User: Which surface of the bacterial addiction module toxin RelE does this minibinder cover?

Target: MNQYRLRFTKPFERRYVKLLKKNRQLKEKVDKTLEILKNNPFSPSLDTHKALSRKGGEVFSSSVTGDIRIVWHFDKLEVLVIILLDLGGHSGSKKVYR

Starting binder: GLIELVKKMIELNKEIKETGSEEAADEFMDALFDFVDESDDDDGDDFVENVFRLKMRFRYAGLFDDEAYKEYADDILELLEDELEKLEEEQ

Structure prediction before any mutation:
């Protein structure tokens, strides 16, 4: 089956490192969520839903834990590419991205 | 100590590059977290953050391209060797 390629934005990388460098257990959960996202971003286990976008584009939020979500969108130019925008609490489902 | 942890990460990084061992990759991450715990207080430390970022990219690039995998392993080795030199000069 086709897998998505993940592209990390600088904000996502900074949040990943900041949140996870002292939290091995959370890192394992985030990495597992990223693997699921690569295989099926709408897998029921991800509880994926649309988030707010300042430009009206589709931005999605997927669950890592009850408190932590990943915010992402599909790349506009390449098929099967997901752009990771943010990692963190509650901000992903309500945040407006540009 | 910190020098021993970096030396361990260097050996594990070489094993990962040569064999793809998931056990060595797990041990590498354990050593990195131990390094973070032991070094503790003067972050802004680009070394830890750069290694962590490259390990993240390595995990995902390895699913698509063997050459990308080897490139990240070489980049990680360079960071580890630079850190080892800095630590040995401080001693």
């Amino acid at each position: 089956m086709n897998q998505y390629r993940l592209r990390f934005t600088k904000p996502f990388e900074r949040r990943y490192v900041k949140l996870l460098k002292k939290n091995r257990q959370l890192k394992e959960k985030v990495d597992k969520t990223l693997e699921i996202l690569k295989n099926n971003p709408f897998s029921p286990s991800l509880d994926t839903h649309k988030a707010l976008s300042r430009k009206g584009g589709e931005v999605f939020s997927s669950s890592v834990t009850g408190d932590i979500r990943i915010v992402w969108h599909f790349d506009k130019l390449e098929v099967l590419v997901i752009i990771l925008l943010d990692l963190g609490g509650h901000s992903g489902s309500k945040k407006v991205y540009r | 100590g910190l020098i021993e942890l970096v030396k361990k990460m260097i050996e594990l990084n070489k094993e990962i590059k040569e064999t793809g061992s998931e056990e060595a990759a797990d041990e590498f991450m354990d050593a990195l977290f131990d390094f973070v715990d032991e070094s503790d207080d003067d972050d802004g430390d680009d070394f830890v953050e750069n290694v962590f970022r490259l390990k993240m990219r390595f995990r995902y690039a390895g699913l698509f391209d063997d050459e990308a995998y080897k490139e990240y392993a070489d980049d990680i080795l360079e960071l580890l060797e630079d850190e080892l030199e800095k630590l040995e000069e401080e001693q």

Reply: Its second and third helices cover a RelE strand and neighboring helices, where hydrophobic Phe8, Val17, Leu20 and Leu34 lie among charged side chains. All structures and binding effects described here, however believable, are computed rather than measured.

User: What happens with aspartate in place of the binder's Tyr60 and arginine in place of Phe64?

Reply: In helix 3, Tyr60 rests against RelE's Phe8, Leu34 and Glu35, while Phe64 has no lasting contact. The variant is predicted to bind worse. No reliable pose emerges, but a charge probably suits that hydrophobic patch poorly.

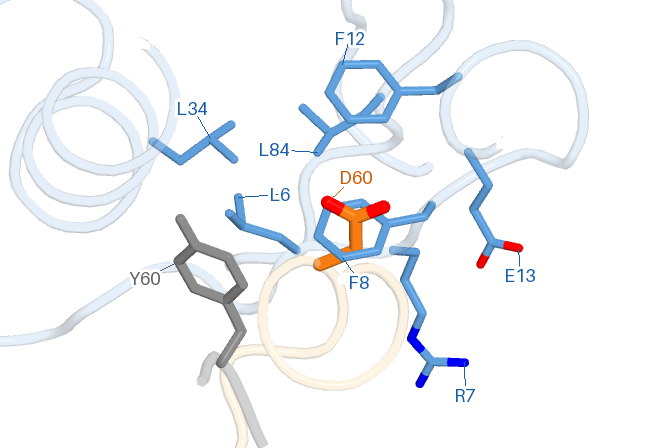
Aspartate in place of Tyr60, overlaid on the earlier pose near RelE's Phe8 and Leu34, with the old side chain gray, the new orange and target residues blue. These views use one predicted model apiece and draw its polar contacts as dashes; the description keeps to bonds found in a majority of the models.

User: And tryptophan in place of Phe33, with leucine in place of Phe52?

Reply: Phe33, in helix 2, meets RelE's Lys21, Arg24 and Lys27; Phe52, in helix 3, meets its Val17, Leu20, Lys21 and Lys27. This pair underperforms in silico. Its placement is uncertain, though both new shapes may fit less snugly.

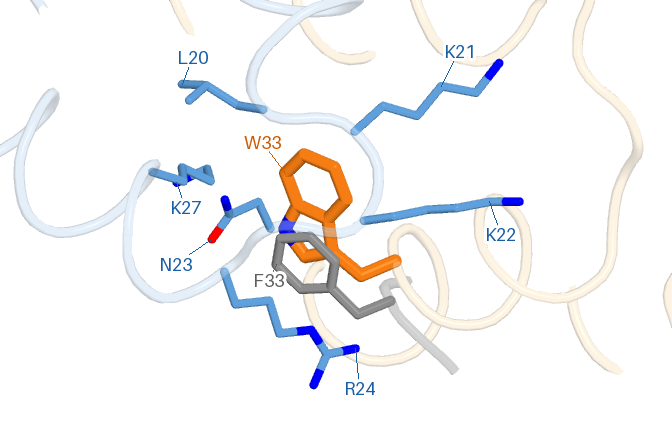
Tryptophan in place of Phe33, beside RelE's Lys21, Arg24 and Lys27.

User: What about aspartate in place of Val36 and tyrosine in place of Arg57?

Reply: Val36 touches RelE's Lys22, and Arg57 forms a salt bridge with RelE's Glu13. The combination is predicted to be deleterious. Without a dependable pose, losing that charge pair is only a plausible cause.

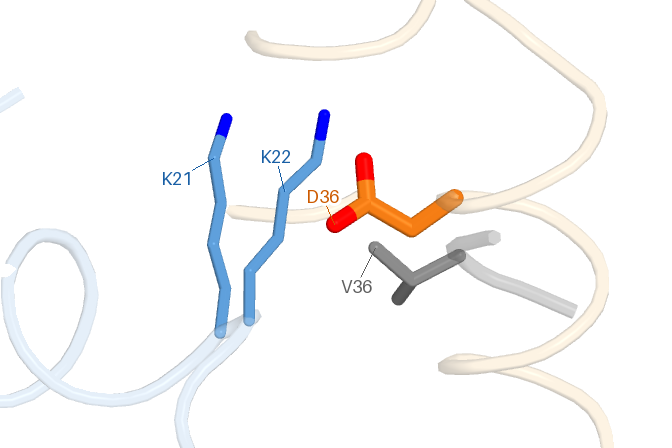
Aspartate in place of Val36, near RelE's Lys21 and Lys22.

User: Alanine in place of Phe52, glutamine in place of Arg59 and histidine in place of Leu63?

Reply: Phe52 covers RelE's Val17 and Leu20, Arg59 pairs with its Glu35, and Leu63 has no regular partner. This is a poorer predicted binder. The geometry is unresolved, but removing a ring and a charge could cost both packing and attraction.

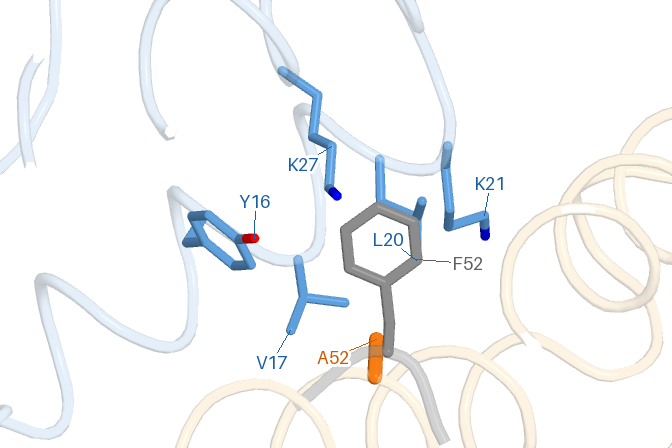
Alanine in place of Phe52, facing RelE's Val17, Leu20 and Lys21.

User: How about isoleucine in place of Phe33 and glutamate in place of Tyr60?

Reply: These rings lie against RelE's Arg24 and Phe8 regions, respectively. The variant is predicted to bind worse, leaving the starting design as the running best. It has no convincing pose, perhaps because both regions favor flat aromatic surfaces.

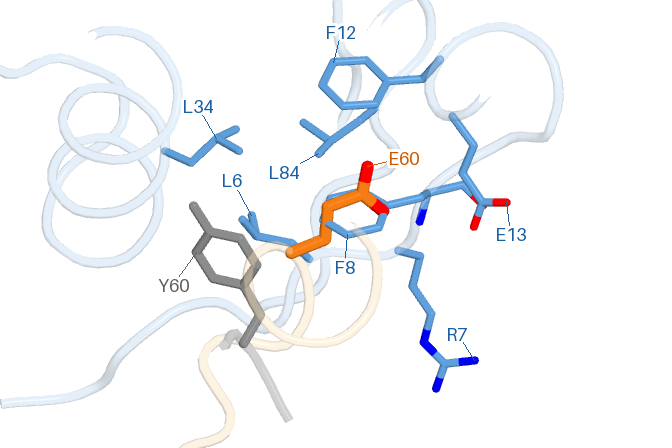
Glutamate in place of Tyr60, overlaid on the earlier pose near RelE's Phe8 and Leu34.

User: Isoleucine in place of Val48, with leucine in place of Met56?

Reply: In helix 3, Val48 makes no consistent contact, while Met56 touches RelE's Phe8, Glu13 and Tyr16. The pair is predicted to be beneficial and carries forward. Ile48 grazes RelE's Lys21, and Leu56 meets its Phe8, Phe12 and Tyr16. Less flexible leucine may suit that aromatic cluster, although the binder's Glu49 loses its salt bridge to RelE's Lys21, and Phe52 loses contact with RelE's Lys27.

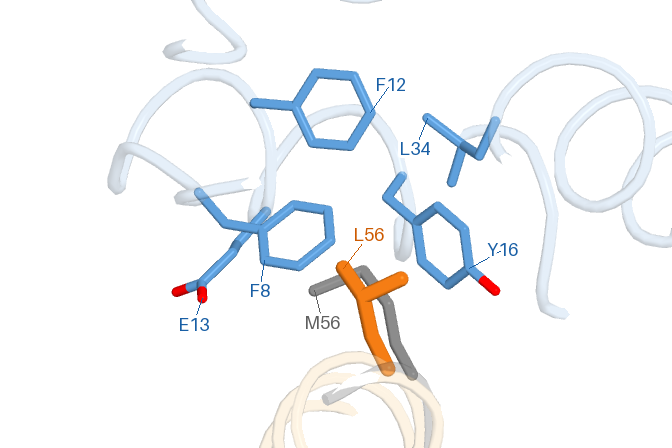
Leucine in place of Met56, among RelE's Phe8, Phe12 and Tyr16.

User: What about leucine in place of each of Phe33, Tyr60 and Phe64?

Reply: Phe33 lies along RelE's Lys21, Arg24 and Lys27; Tyr60 now spans its Leu6, Phe8, Leu34, Glu35 and Lys38; Phe64 touches its Arg5. The variant is predicted to bind far worse than the running best. It cannot be placed reliably; leucines may be too small to replace the rings.

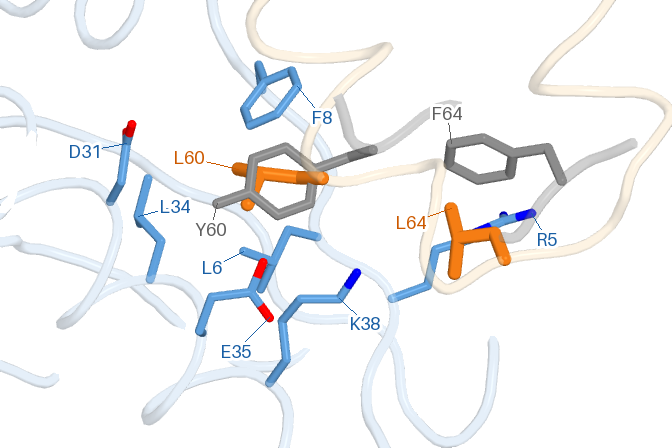
Leucine in place of Tyr60 and Phe64, near RelE's Arg5, Phe8 and Leu34.

User: And aspartate in place of both Tyr60 and Leu63?

Reply: Tyr60 covers the patch around RelE's Phe8, while Leu63 brushes its Gln3 and Lys38. This is a far poorer predicted binder. No trustworthy pose results, but burying a carboxylate near RelE's acidic Glu35 would probably be costly.

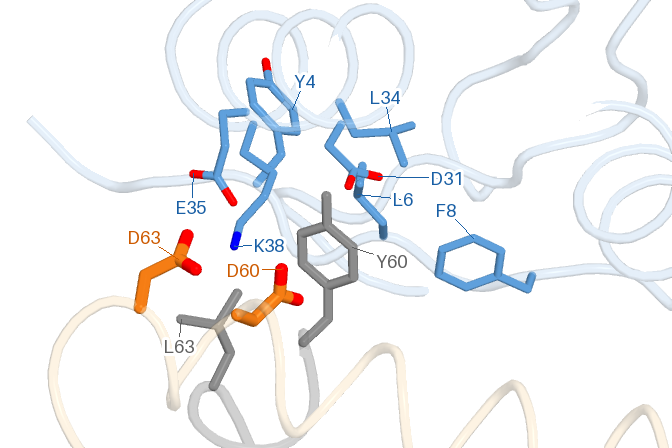
Aspartate in place of Tyr60 and Leu63, near RelE's Phe8, Glu35 and Lys38.

User: Tyrosine in place of Phe33 and aspartate in place of Glu49?

Reply: Phe33 contacts RelE's Lys21, Arg24 and Lys27, and Glu49 touches its Val17. This variant outperforms in silico and becomes the running best. Tyr33 keeps the ring's contacts and hydrogen-bonds to the backbone of RelE's Leu20, while Asp49 restores the salt bridge to RelE's Lys21. Either polar link could explain the gain.

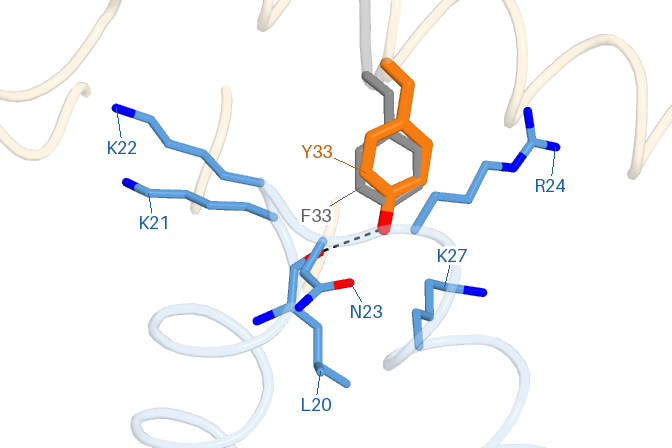
Tyrosine in place of Phe33, beside RelE's Leu20, Lys21 and Arg24.

User: What of methionine in place of Phe52 and tryptophan in place of Tyr60?

Reply: Phe52 sits on RelE's Val17 and Lys21, and Tyr60 on its Leu6, Phe8, Leu34 and Lys38. Together the substitutions are predicted to be deleterious. Met52 trades RelE's Val17 for Leu20, and Trp60 adds RelE's Asp31 and Glu35. The contacts do not readily explain the decline.

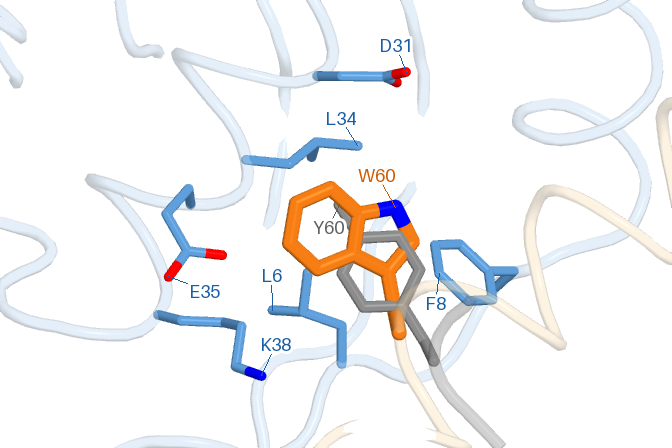
Tryptophan in place of Tyr60, against RelE's Phe8, Asp31 and Leu34.

User: Phenylalanine in place of Tyr60, aspartate in place of Phe64 and leucine in place of Ala68?

Reply: Tyr60 occupies the same patch, Phe64 skims RelE's Arg5, and Ala68, in helix 4, has no stable contact. The result is a better predicted binder, so all three stay. Phe60 adds RelE's Asp31 and Glu35, while Asp64 and Leu68 engage no more than their predecessors. Tryptophan reaches those residues too, so any benefit at position 60 may come from a compact, wholly nonpolar ring.

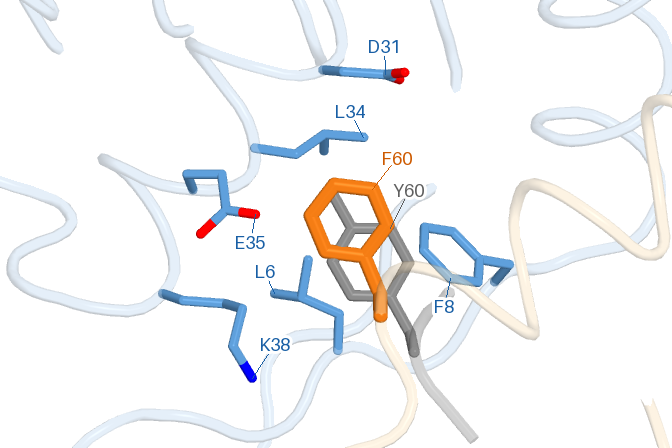
Phenylalanine in place of Tyr60, against RelE's Leu6, Phe8 and Leu34.

User: How about glutamine in place of Leu56 and methionine in place of Arg59?

Reply: Leu56 nestles against RelE's Phe8 and Tyr16; Arg59 bridges to its Asp31 and Glu35, though close to its Lys27. The variant underperforms severely in silico. Its pose is uncertain, but losing hydrophobic packing and charge pairing together is a likely cause.

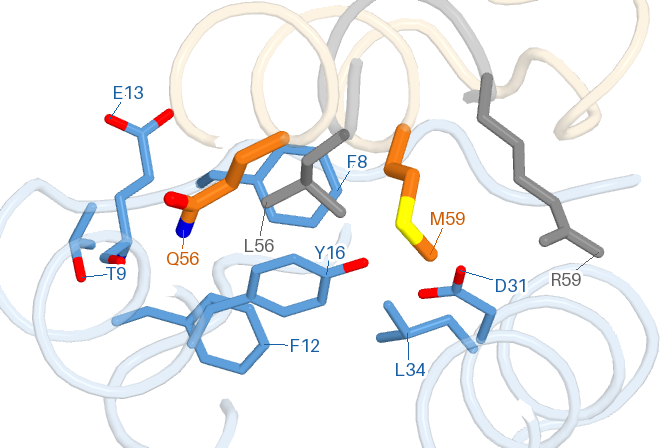
Glutamine in place of Leu56 and methionine in place of Arg59, overlaid on the earlier pose near RelE's Phe8, Tyr16 and Asp31.

User: Phenylalanine in place of Asp26, with proline in place of Asp42?

Reply: Asp26, in helix 2, makes a backbone hydrogen bond to RelE's Arg24; Asp42, in a loop, has no persistent partner. This pair is predicted to bind better and is kept. Phe26 retains that bond, while Pro42 makes a backbone hydrogen bond to RelE's Lys21 and leans on its Lys22, which now pairs with the binder's Asp43. Proline may stiffen the loop in a useful shape.

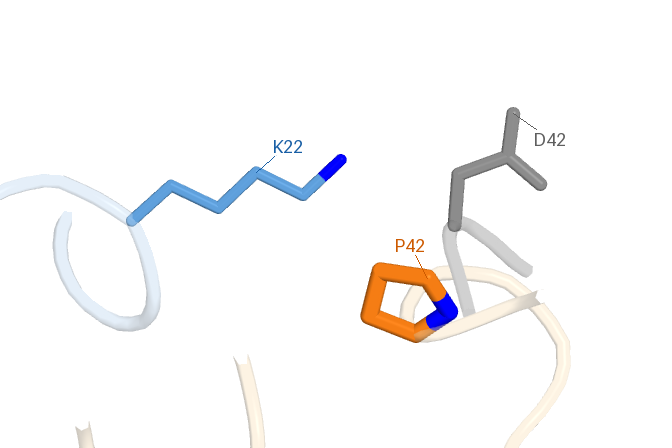
Proline in place of Asp42, near RelE's Lys22, with the old binder overlaid on the new pose.

User: And glutamate in place of Val36, with valine in place of Ile48?

Reply: Val36 lightly contacts RelE's Lys21 and Lys22, and Ile48 rests on that same Lys21. The change is predicted to be strongly deleterious. The binder adopts another pose, with Glu36 bridging to RelE's Lys10 and Arg14 and Val48 grazing that lysine. The new bridges apparently cannot compensate for the earlier fit.

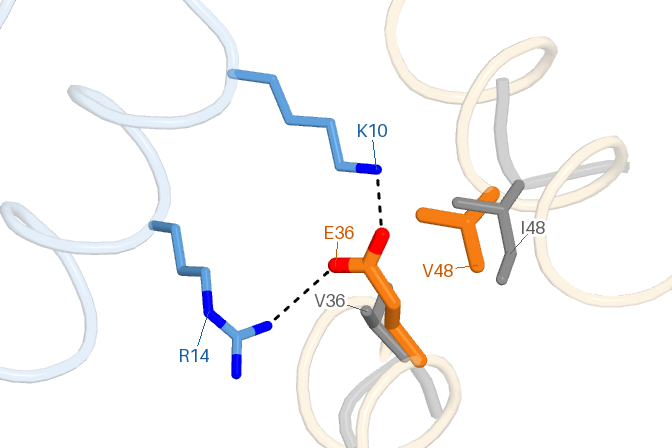
Glutamate in place of Val36 and valine in place of Ile48, near RelE's Lys10 and Arg14, with the old binder overlaid on the new pose.

User: Valine in place of Arg53 and glutamine in place of Ala61?

Reply: In helix 3, Arg53 forms a salt bridge with RelE's Glu13, while Ala61 lacks a steady partner. The variant is predicted to bind better and becomes the running best. Val53 touches that glutamate without the bridge; Gln61 hydrogen-bonds to the backbone of RelE's Leu6 and contacts its Phe8. Gripping the strand may outweigh the lost charge pair.

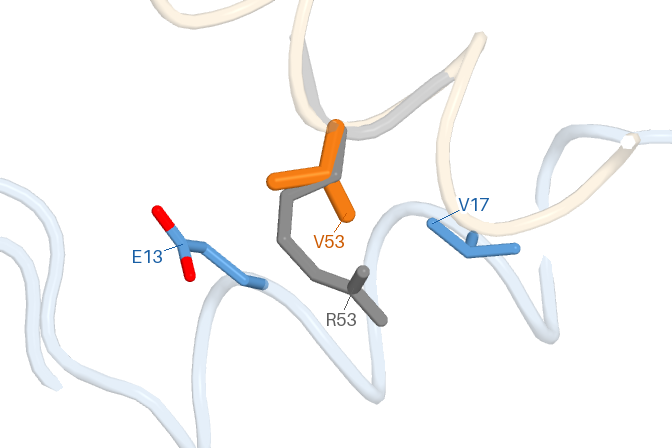
Valine in place of Arg53, near RelE's Glu13 and Val17.

User: What about tryptophan in place of Phe52 and phenylalanine in place of Gln61?

Reply: Phe52 touches RelE's Val17 and Lys21, and Gln61 its Leu6 and Phe8. This is a much poorer predicted binder. Trp52 adds RelE's Tyr16, Leu20 and Lys27, and Phe61 lies along its Leu6, Arg7 and Phe8. However, hydrogen bonds from binder positions 26 and 61 disappear, which may matter more than the broader packing.

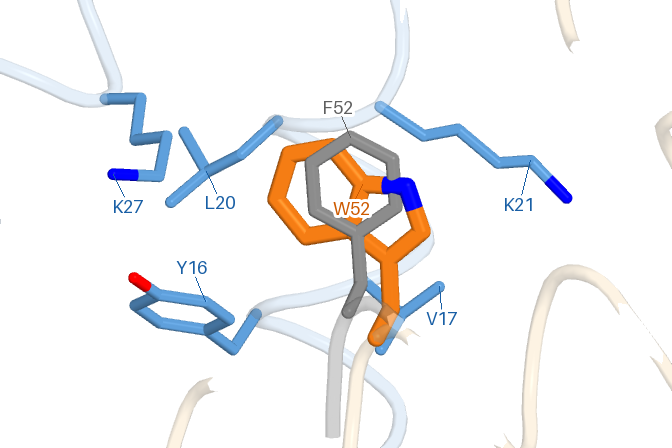
Tryptophan in place of Phe52, against RelE's Tyr16, Val17 and Leu20.

User: Which design is best overall, and what does RelE want from a binder?

Reply: The variant that introduces Val53 and Gln61 leads, and is predicted to bind far better than the start. It also carries Phe26, Tyr33, Pro42, Ile48, Asp49, Leu56, Phe60, Asp64 and Leu68.

Final binder: GLIELVKKMIELNKEIKETGSEEAAFEFMDALYDFVDESDDPDGDDFIDNVFVLKLRFRFQGLDDDELYKEYADDILELLEDELEKLEEEQ

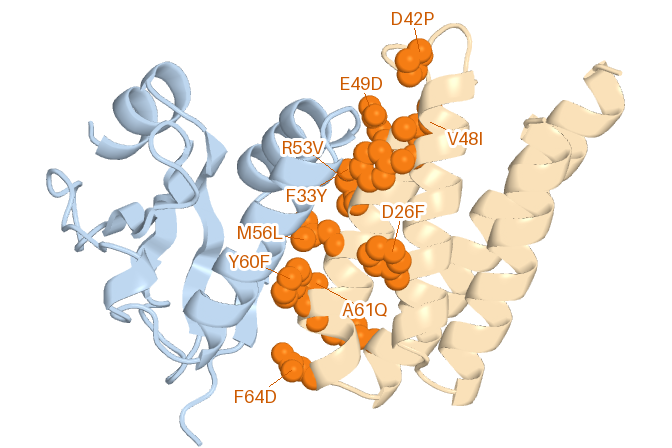
The final complex, with RelE pale blue, the binder pale orange and side chains that differ from the start as orange spheres.

The predictions favor a hydrophobic center: phenylalanine at binder position 52 against RelE's Val17, with leucine at 56 and phenylalanine at 60 around RelE's Phe8. Nearby, they favor hydrogen bonds involving backbone atoms, through tyrosine at 33, proline at 42 and glutamine at 61. Complementary charges complete the modelled interface, with binder aspartates 30, 43, 49 and 64 facing RelE's basic residues, and arginines 57 and 59 facing its acidic ones.

Because the substitutions come in groups, individual roles remain inferences. Still, the predictions disfavor variants that put acids at 36 or 60, replace Phe52, remove the ring at 33, or give up the salt bridges at 57 or 59. Bigger is not automatically better either: variants with tryptophan at 33, 52 or 60 all underperform in silico.